Mutating a nanobody against a MaoC family dehydratase

The target is a MaoC family dehydratase from a Deltaproteobacteria bacterium: MKVSFATYDELRGAIGREVALSDWVPVTQAQIDGFAAVTGAGEAPGLFLLSLWPRIGYGLLSLPEAAFSVNYGLESAHFFEPVRAGHRVRVRLAPSAVADVPGGVQINWRVAFEIEGRDGPALVAETVSRRYAR

The starting nanobody, numbered sequentially like the target, is: QVQLVESGGGLVRTGGSLRLSCAASGSALPVAVTKWYRQAPGLQREWIATIVVAQQGIYASSVEGRFTGSRENEETVYLYLNNLEPEDTAVYYCEVYSEHDQSKYWGQGTQVTVSS

Co-folded model of the target and the binder:
């Protein structure tokens, strides 16, 4: 079930609190191999795990209508534990900032990935997204 | 053969500091990830820190800002406990994950007691 915010003021009221937790999502060897083929890497780096955030995150949230949205940037990303094929992962989300920008809103998200069976986050990032009305 | 030894526990007063050590040997090497846990009497074991490189780590909210971990070399990780409070009293454990055999190792724990 998606977590719904009818207005950005509701989202501002949630800054600093976890608002969503995804289901466990499997990491497959095919995904790792595909990422390695693109990047030339021999391991499943933390960047692969980070790359899953927009897909998983959009599935958890219902936000006010926007004409389009952008993965605008990252303030930070830190990697604490490697992911392997056969692991399952999940995402915890909390808004960390909500700011007006020309034509839209900027939302910073604290994104924390966990690996099933391992305590503590495997990756923590602060992402920056923007949603525009037109 | 002993794979993992915690040390550095002891009795300190409220506000005091301790340095815990997690030393790995044998098949626990090379250490990929070190995690710290604690268990107070009658409570479940609590994850408190994950230490990866040098001074990079992530901490449970209950200890963030007071506890700091660092990896000194391939064998040894420290956990610095500052501004200790009576509720920090517990047996402290480290867990290491070894990439070599892809296994987890635990120590026997080191007691930390914080008096008023």
């Amino acid at each position: 079930m998606k977590v719904s915010f009818a207005t950005y003021d509701e989202l501002r009221g949630a800054i600093g609190r976890e608002v969503a937790l995804s289901d466990w999502v499997p990491v497959t060897q095919a995904q790792i191999d595909g990422f390695a083929a693109v990047t030339g890497a021999g391991e499943a780096p933390g960047l692969f795990l980070l790359s899953l955030w927009p897909r998983i995150g959009y599935g958890l949230l219902s936000l006010p209508e926007a004409a389009f949205s952008v993965n605008y940037g990252l303030e930070s990303a830190h990697f604490f534990e490697p992911v392997r094929a056969g692991h399952r992962v999940r995402v915890r989300l909390a808004p960390s900032a909500v700011a007006d920008v020309p034509g839209g809103v900027q939302i910073n998200w604290r994104v924390a990935f966990e690996i099933e069976g391992r305590d503590g986050p495997a990756l923590v990032a602060e992402t920056v997204s923007r949603r525009y009305a037109r | 053969q002993v794979q993992l030894v915690e040390s550095g526990g002891g009795l300190v007063r409220t506000g005091g500091s301790l340095r815990l050590s997690c030393a790995a040997s044998g098949s626990a090497l090379p250490v990929a990830v070190t995690k710290w846990y604690r268990q107070a009497p009658g409570l479940q074991r609590e994850w408190i820190a994950t230490i990866v490189v040098a001074q990079q780590g992530i901490y449970a909210s209950s200890v963030e800002g007071r506890f700091t971990g660092s990896r000194e070399n391939e064998e040894t990780v420290y956990l610095y406990l500052n501004n200790l409070e009576p509720e920090d009293t517990a047996v402290y454990y480290c867990e290491v994950y070894s990439e070599h055999d892809q296994s987890k190792y635990w120590g026997q724990g080191t007691q930390v007691t914080v008096s008023s």

All structures and binding effects here are computed predictions, not measurements.

The first variant is Val52→Ile + Tyr97→Trp. The binder's Val52, in CDR2, rests against target Phe80, while Tyr97, in CDR3, grazes target Arg118. This variant is predicted to bind less tightly than the starting sequence, which remains the working design. No reliable binding pose emerges. Both side chains grow, so crowding is plausible at either site.

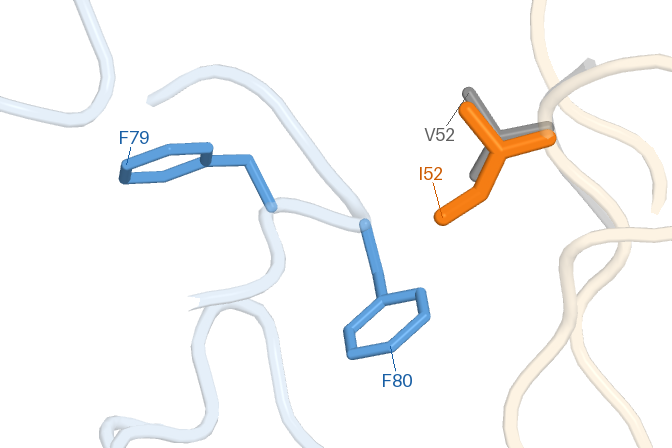
Val52→Ile overlaid on the earlier pose near target Phe79 and Phe80, with the old side chain gray, the new one orange and target residues blue. Each close-up shows one of several predicted models, with close polar atoms joined by dashes; the text follows the consensus of the predictions, so the two can differ.

Val52→Ile + Glu99→Gln changes the same Phe80 contact and neutralizes a CDR3 residue that forms a salt bridge with target Arg84. Here the prediction is worse binding, and the pair is dropped. The pose is again uncertain. The shared isoleucine is a suspect, but the lost charge could also matter.

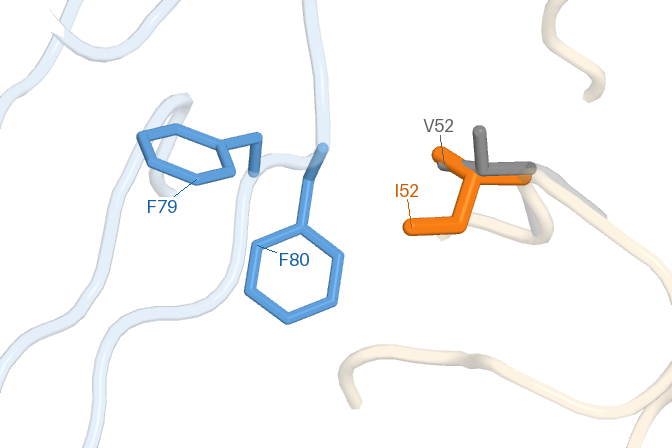
Val52→Ile overlaid on the earlier pose beside target Phe79 and Phe80.

Tyr97→Ala + Gln102→Asn shortens two CDR3 residues, one brushing target Arg118 and the other lacking a steady contact. With these introduced, predicted affinity rises, and this becomes the working design. Ala97 still brushes Arg118, and Asn102 lightly touches target Arg84 and His87. Elsewhere, binder Val33 now meets target Glu81, and Glu99 gains a backbone hydrogen bond with Arg84. Less bulk may let the loops settle closer, though neither mutation can be credited alone.

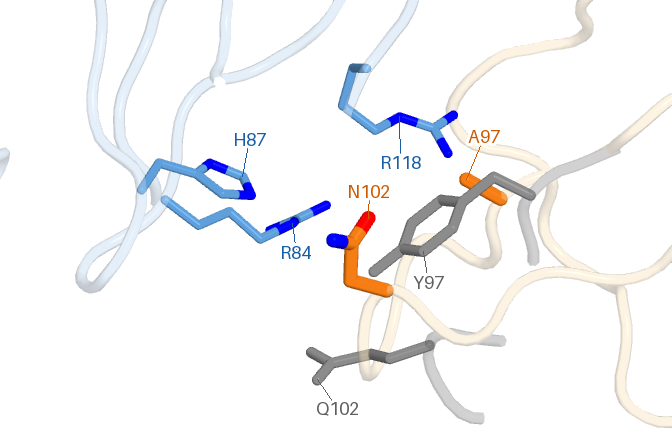
Tyr97→Ala and Gln102→Asn with target Arg84, His87 and Arg118.

Val33→Met + Val52→Tyr enlarges the CDR1 residue lying against target Glu81 and the CDR2 residue against Phe80. The variant is predicted to bind far less tightly than the working design and is discarded. It cannot be placed with confidence, perhaps because the larger side chains hold the binder off this target loop.

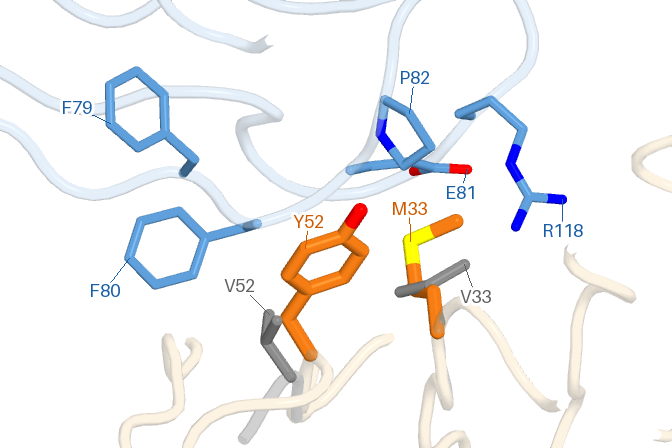
Val33→Met and Val52→Tyr overlaid on the earlier pose, with target Phe80, Glu81 and their neighbors.

In Ala32→Thr + Val52→Leu, the original alanine in CDR1 skims target Arg84, and the valine contacts Phe80. The expected result is much worse binding, so neither mutation is kept. No dependable pose is found. Suspicion of bulk at position 52 grows, although every enlargement so far has come with a second mutation.

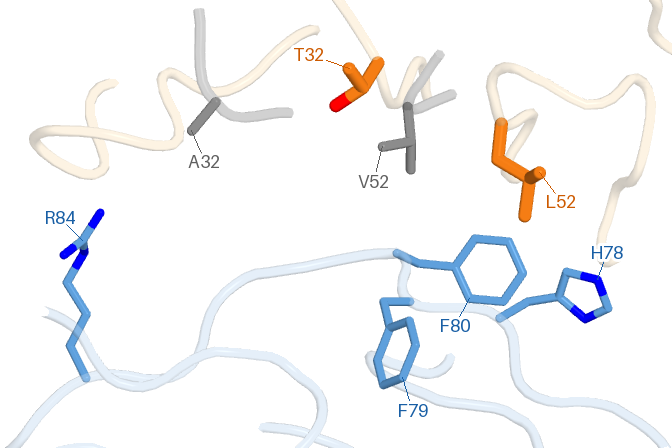
Ala32→Thr and Val52→Leu with target Phe79, Phe80 and Arg84.

Val52→Met changes only that Phe80 contact. With methionine introduced, predicted affinity falls, and valine stays. Met52 reaches target Phe79 as well as Phe80, so touching more of the target is not enough. A flexible chain can probably fit here, but at some cost in strain or freedom of movement.

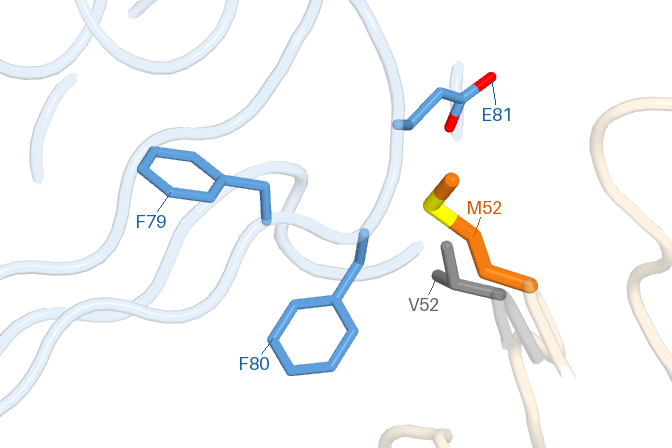
Val52→Met with target Phe79, Phe80 and Glu81.

Ile58→Leu alters a CDR2 residue that sits against target Phe80 and Pro121. This variant is predicted to bind far less tightly than the working design and is set aside. Its pose is unresolved. The two residues are equal in size and both hydrophobic, which suggests that isoleucine's branch next to the backbone matters, for fit or for local conformation.

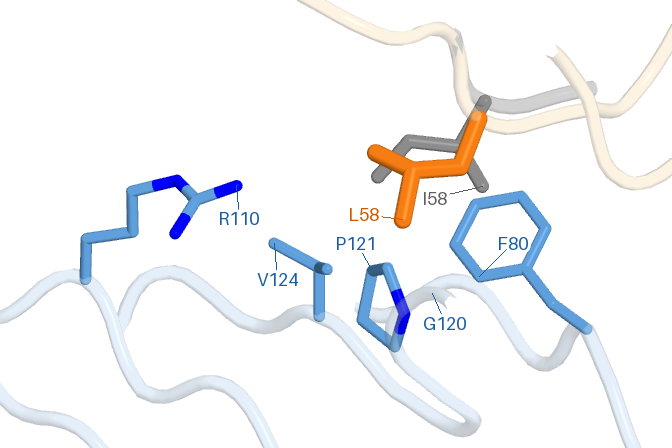
Ile58→Leu overlaid on the earlier pose near target Phe80, Pro121 and Val124.

Val33→Leu + Gln56→Met replaces the valine against target Glu81 and a CDR2 glutamine now only skimming target His78 and Phe80. Modelled binding is worse, and the working design stands. Leu33 keeps the Glu81 contact and Met56 leans on His78, but the backbone hydrogen bond between binder Glu99 and target Arg84 disappears. A small shift of the binder may cost more than the new contact returns.

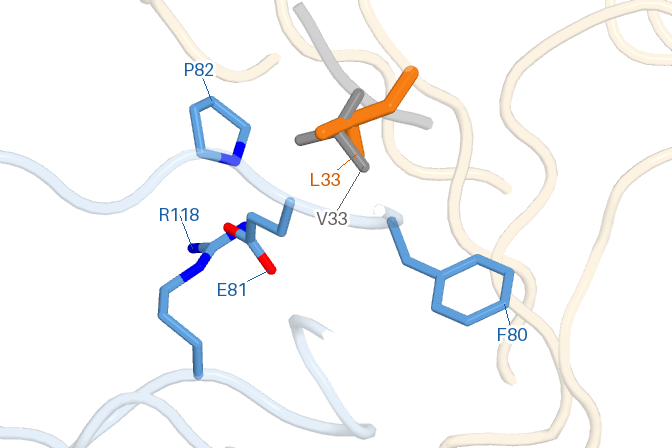
Val33→Leu with target Phe80, Glu81, Pro82 and Arg118.

Val52→Ala trims the side chain facing target Phe80 to a methyl group. With alanine introduced, predicted affinity rises, and the mutation is carried forward. Ala52 still contacts Phe80, binder Gln56 now settles against the same ring, and Asn102 hydrogen-bonds to target His87. A small residue apparently lets its neighbors approach, consistent with the losses in every variant that enlarges this position.

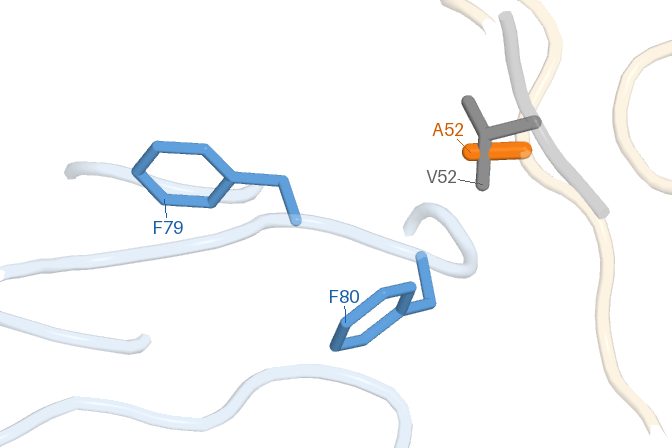
Val52→Ala beside target Phe79 and Phe80.

Asn102→Gly + Lys104→Leu changes two CDR3 residues. The asparagine touches target Arg84 and bonds to His87, while the lysine lies along Arg118, bringing two positive charges together. The variant is predicted to bind more tightly and becomes the working design. Gly102 only grazes Arg84, and Leu104 keeps the Arg118 contact without the charge. Relieved repulsion may outweigh the lost hydrogen bond, although the two effects are not separated.

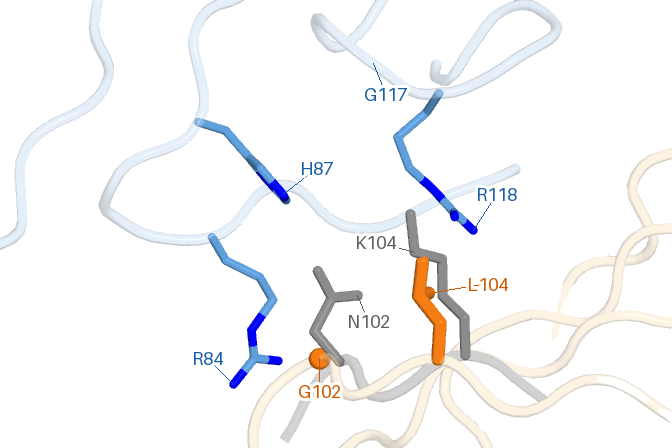
Asn102→Gly and Lys104→Leu with target Arg84, His87 and Arg118.

Thr50→Asp + Leu104→Glu puts acids in place of a CDR2 threonine touching target Phe80 and the leucine against Arg118. The prediction is much worse binding, and both are rejected. No trustworthy pose results. Glutamate might be expected to suit an arginine, but aspartate would bring a charge against an aromatic ring, near target Asp119. That could explain the loss and leaves Glu104 hard to judge.

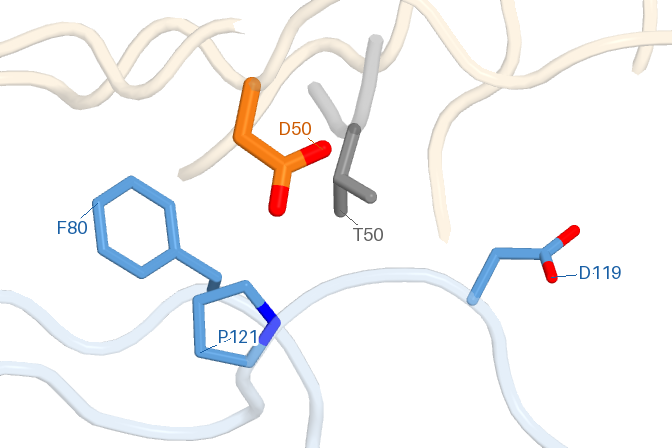
Thr50→Asp with target Phe80, Asp119 and Pro121.

Gly57→Leu + Ile58→Leu changes a CDR2 glycine at the edge of target Phe80 and the isoleucine against Phe80 and Pro121. With these introduced, predicted affinity falls, so the pair is not kept. Both leucines retain the old contacts, but binder Thr50 loses Phe80. Leucine can therefore occupy position 58 in this setting, though the pair seems to disturb how CDR2 fits around the ring.

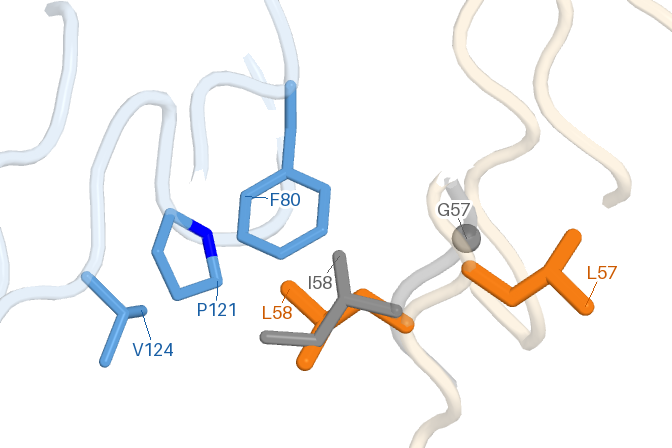
Gly57→Leu and Ile58→Leu with target Phe80, Pro121 and Val124.

Gly57→Arg + Ile58→Thr puts polar residues at those same Phe80 and Pro121 contacts. This variant is predicted to bind far less tightly than the working design and is discarded. The contacts persist and binder Gln56 gains a hydrogen bond to target His78, but Thr50 again loses Phe80. Threonine keeps isoleucine's branching with less hydrophobic surface, and replacing glycine may restrict the backbone. Either could contribute.

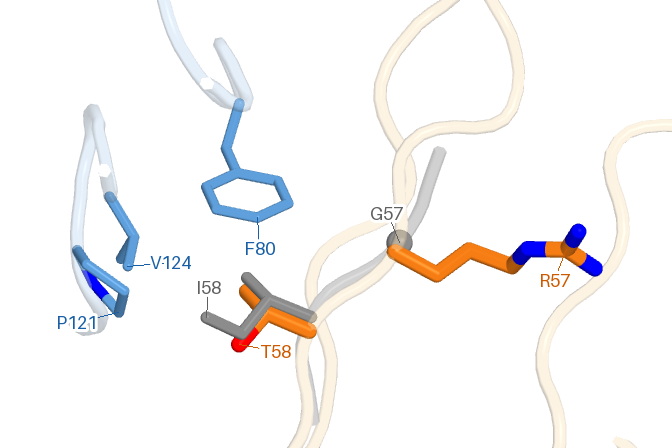
Gly57→Arg and Ile58→Thr with target Phe80, Pro121 and Val124.

Glu95→Asp + Asp101→Ser shortens the CDR3 acid salt-bridged to target Arg118 and removes another that brushes Arg84. Binding is expected to be much worse, and the working design is unchanged. Asp95 keeps the bridge, Ser101 has no steady contact, and binder Ala32 loses its contact with target Pro82. The shorter acid might pull the binder out of position, but the contacts do not fully explain so large a drop.

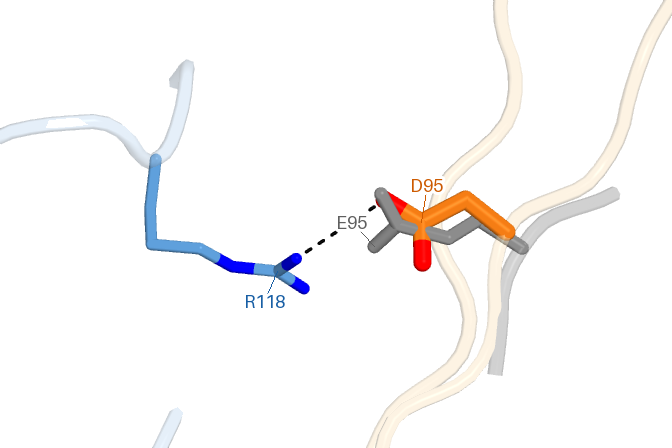
Glu95→Asp with target Arg118.

Ala32→Val + Lys35→Gln changes two CDR1 residues. The alanine rests on target Pro82. The lysine forms a salt bridge with Glu81, hydrogen-bonds to the Asp119 backbone and lies against Arg118 despite their like charges. With these introduced, predicted affinity falls sharply, and neither is kept. The pose becomes uncertain. Glutamine cannot preserve the salt bridge, and valine may crowd Pro82.

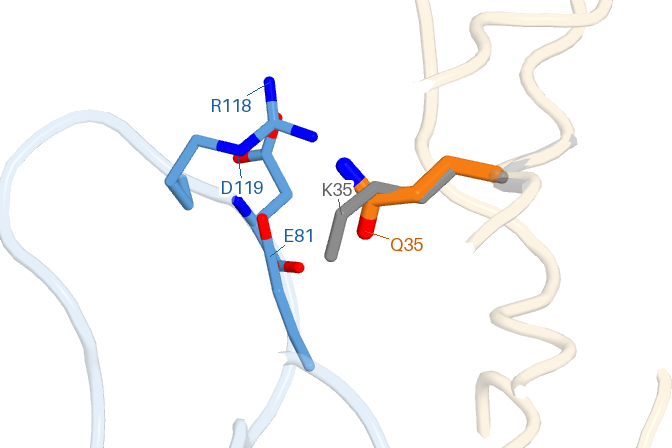
Lys35→Gln overlaid on the earlier pose with target Glu81, Arg118 and Asp119.

The best design carries Val52→Ala + Tyr97→Ala + Gln102→Gly + Lys104→Leu. It has a confidently modelled interface and is predicted to bind far better than the starting nanobody.

Its sequence is: QVQLVESGGGLVRTGGSLRLSCAASGSALPVAVTKWYRQAPGLQREWIATIAVAQQGIYASSVEGRFTGSRENEETVYLYLNNLEPEDTAVYYCEVASEHDGSLYWGQGTQVTVSS

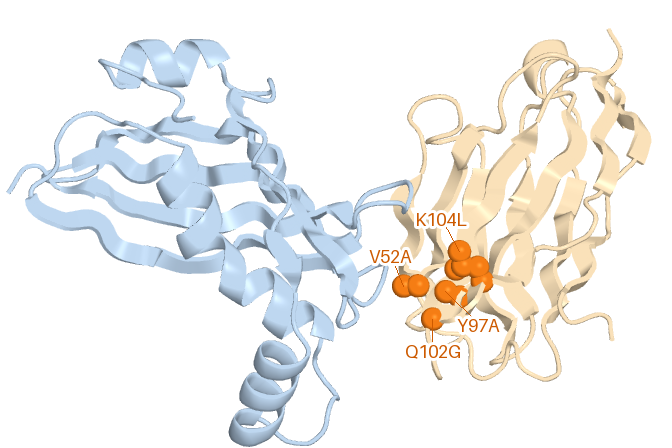
The final complex, with the target pale blue, the binder pale orange and side chains that differ from the start as orange spheres.

Against this target, the predictions favor a close fit to two loops. Target Phe80 and Pro121 take a largely hydrophobic surface built from binder Thr50, Ala52, Gln56 and Ile58, with framework Trp47 covering target Asp119 through Pro121. Position 52 does best small and position 58 as isoleucine. Compact Ala32 and Val33 suit target Pro82 and Glu81.

The favored polar contacts pair binder Lys35 with target Glu81, Tyr37 with Asp119 and Glu95 with Arg118, while Glu99 makes a backbone hydrogen bond with Arg84. The best design also has small residues at 97 and 102 and an uncharged, hydrophobic one at 104, beside Arg118. The predictions discourage added bulk at 52 and, from paired mutations only, larger residues at 32, 33 and 57, an acid at 50, and changes to Lys35 or Glu95.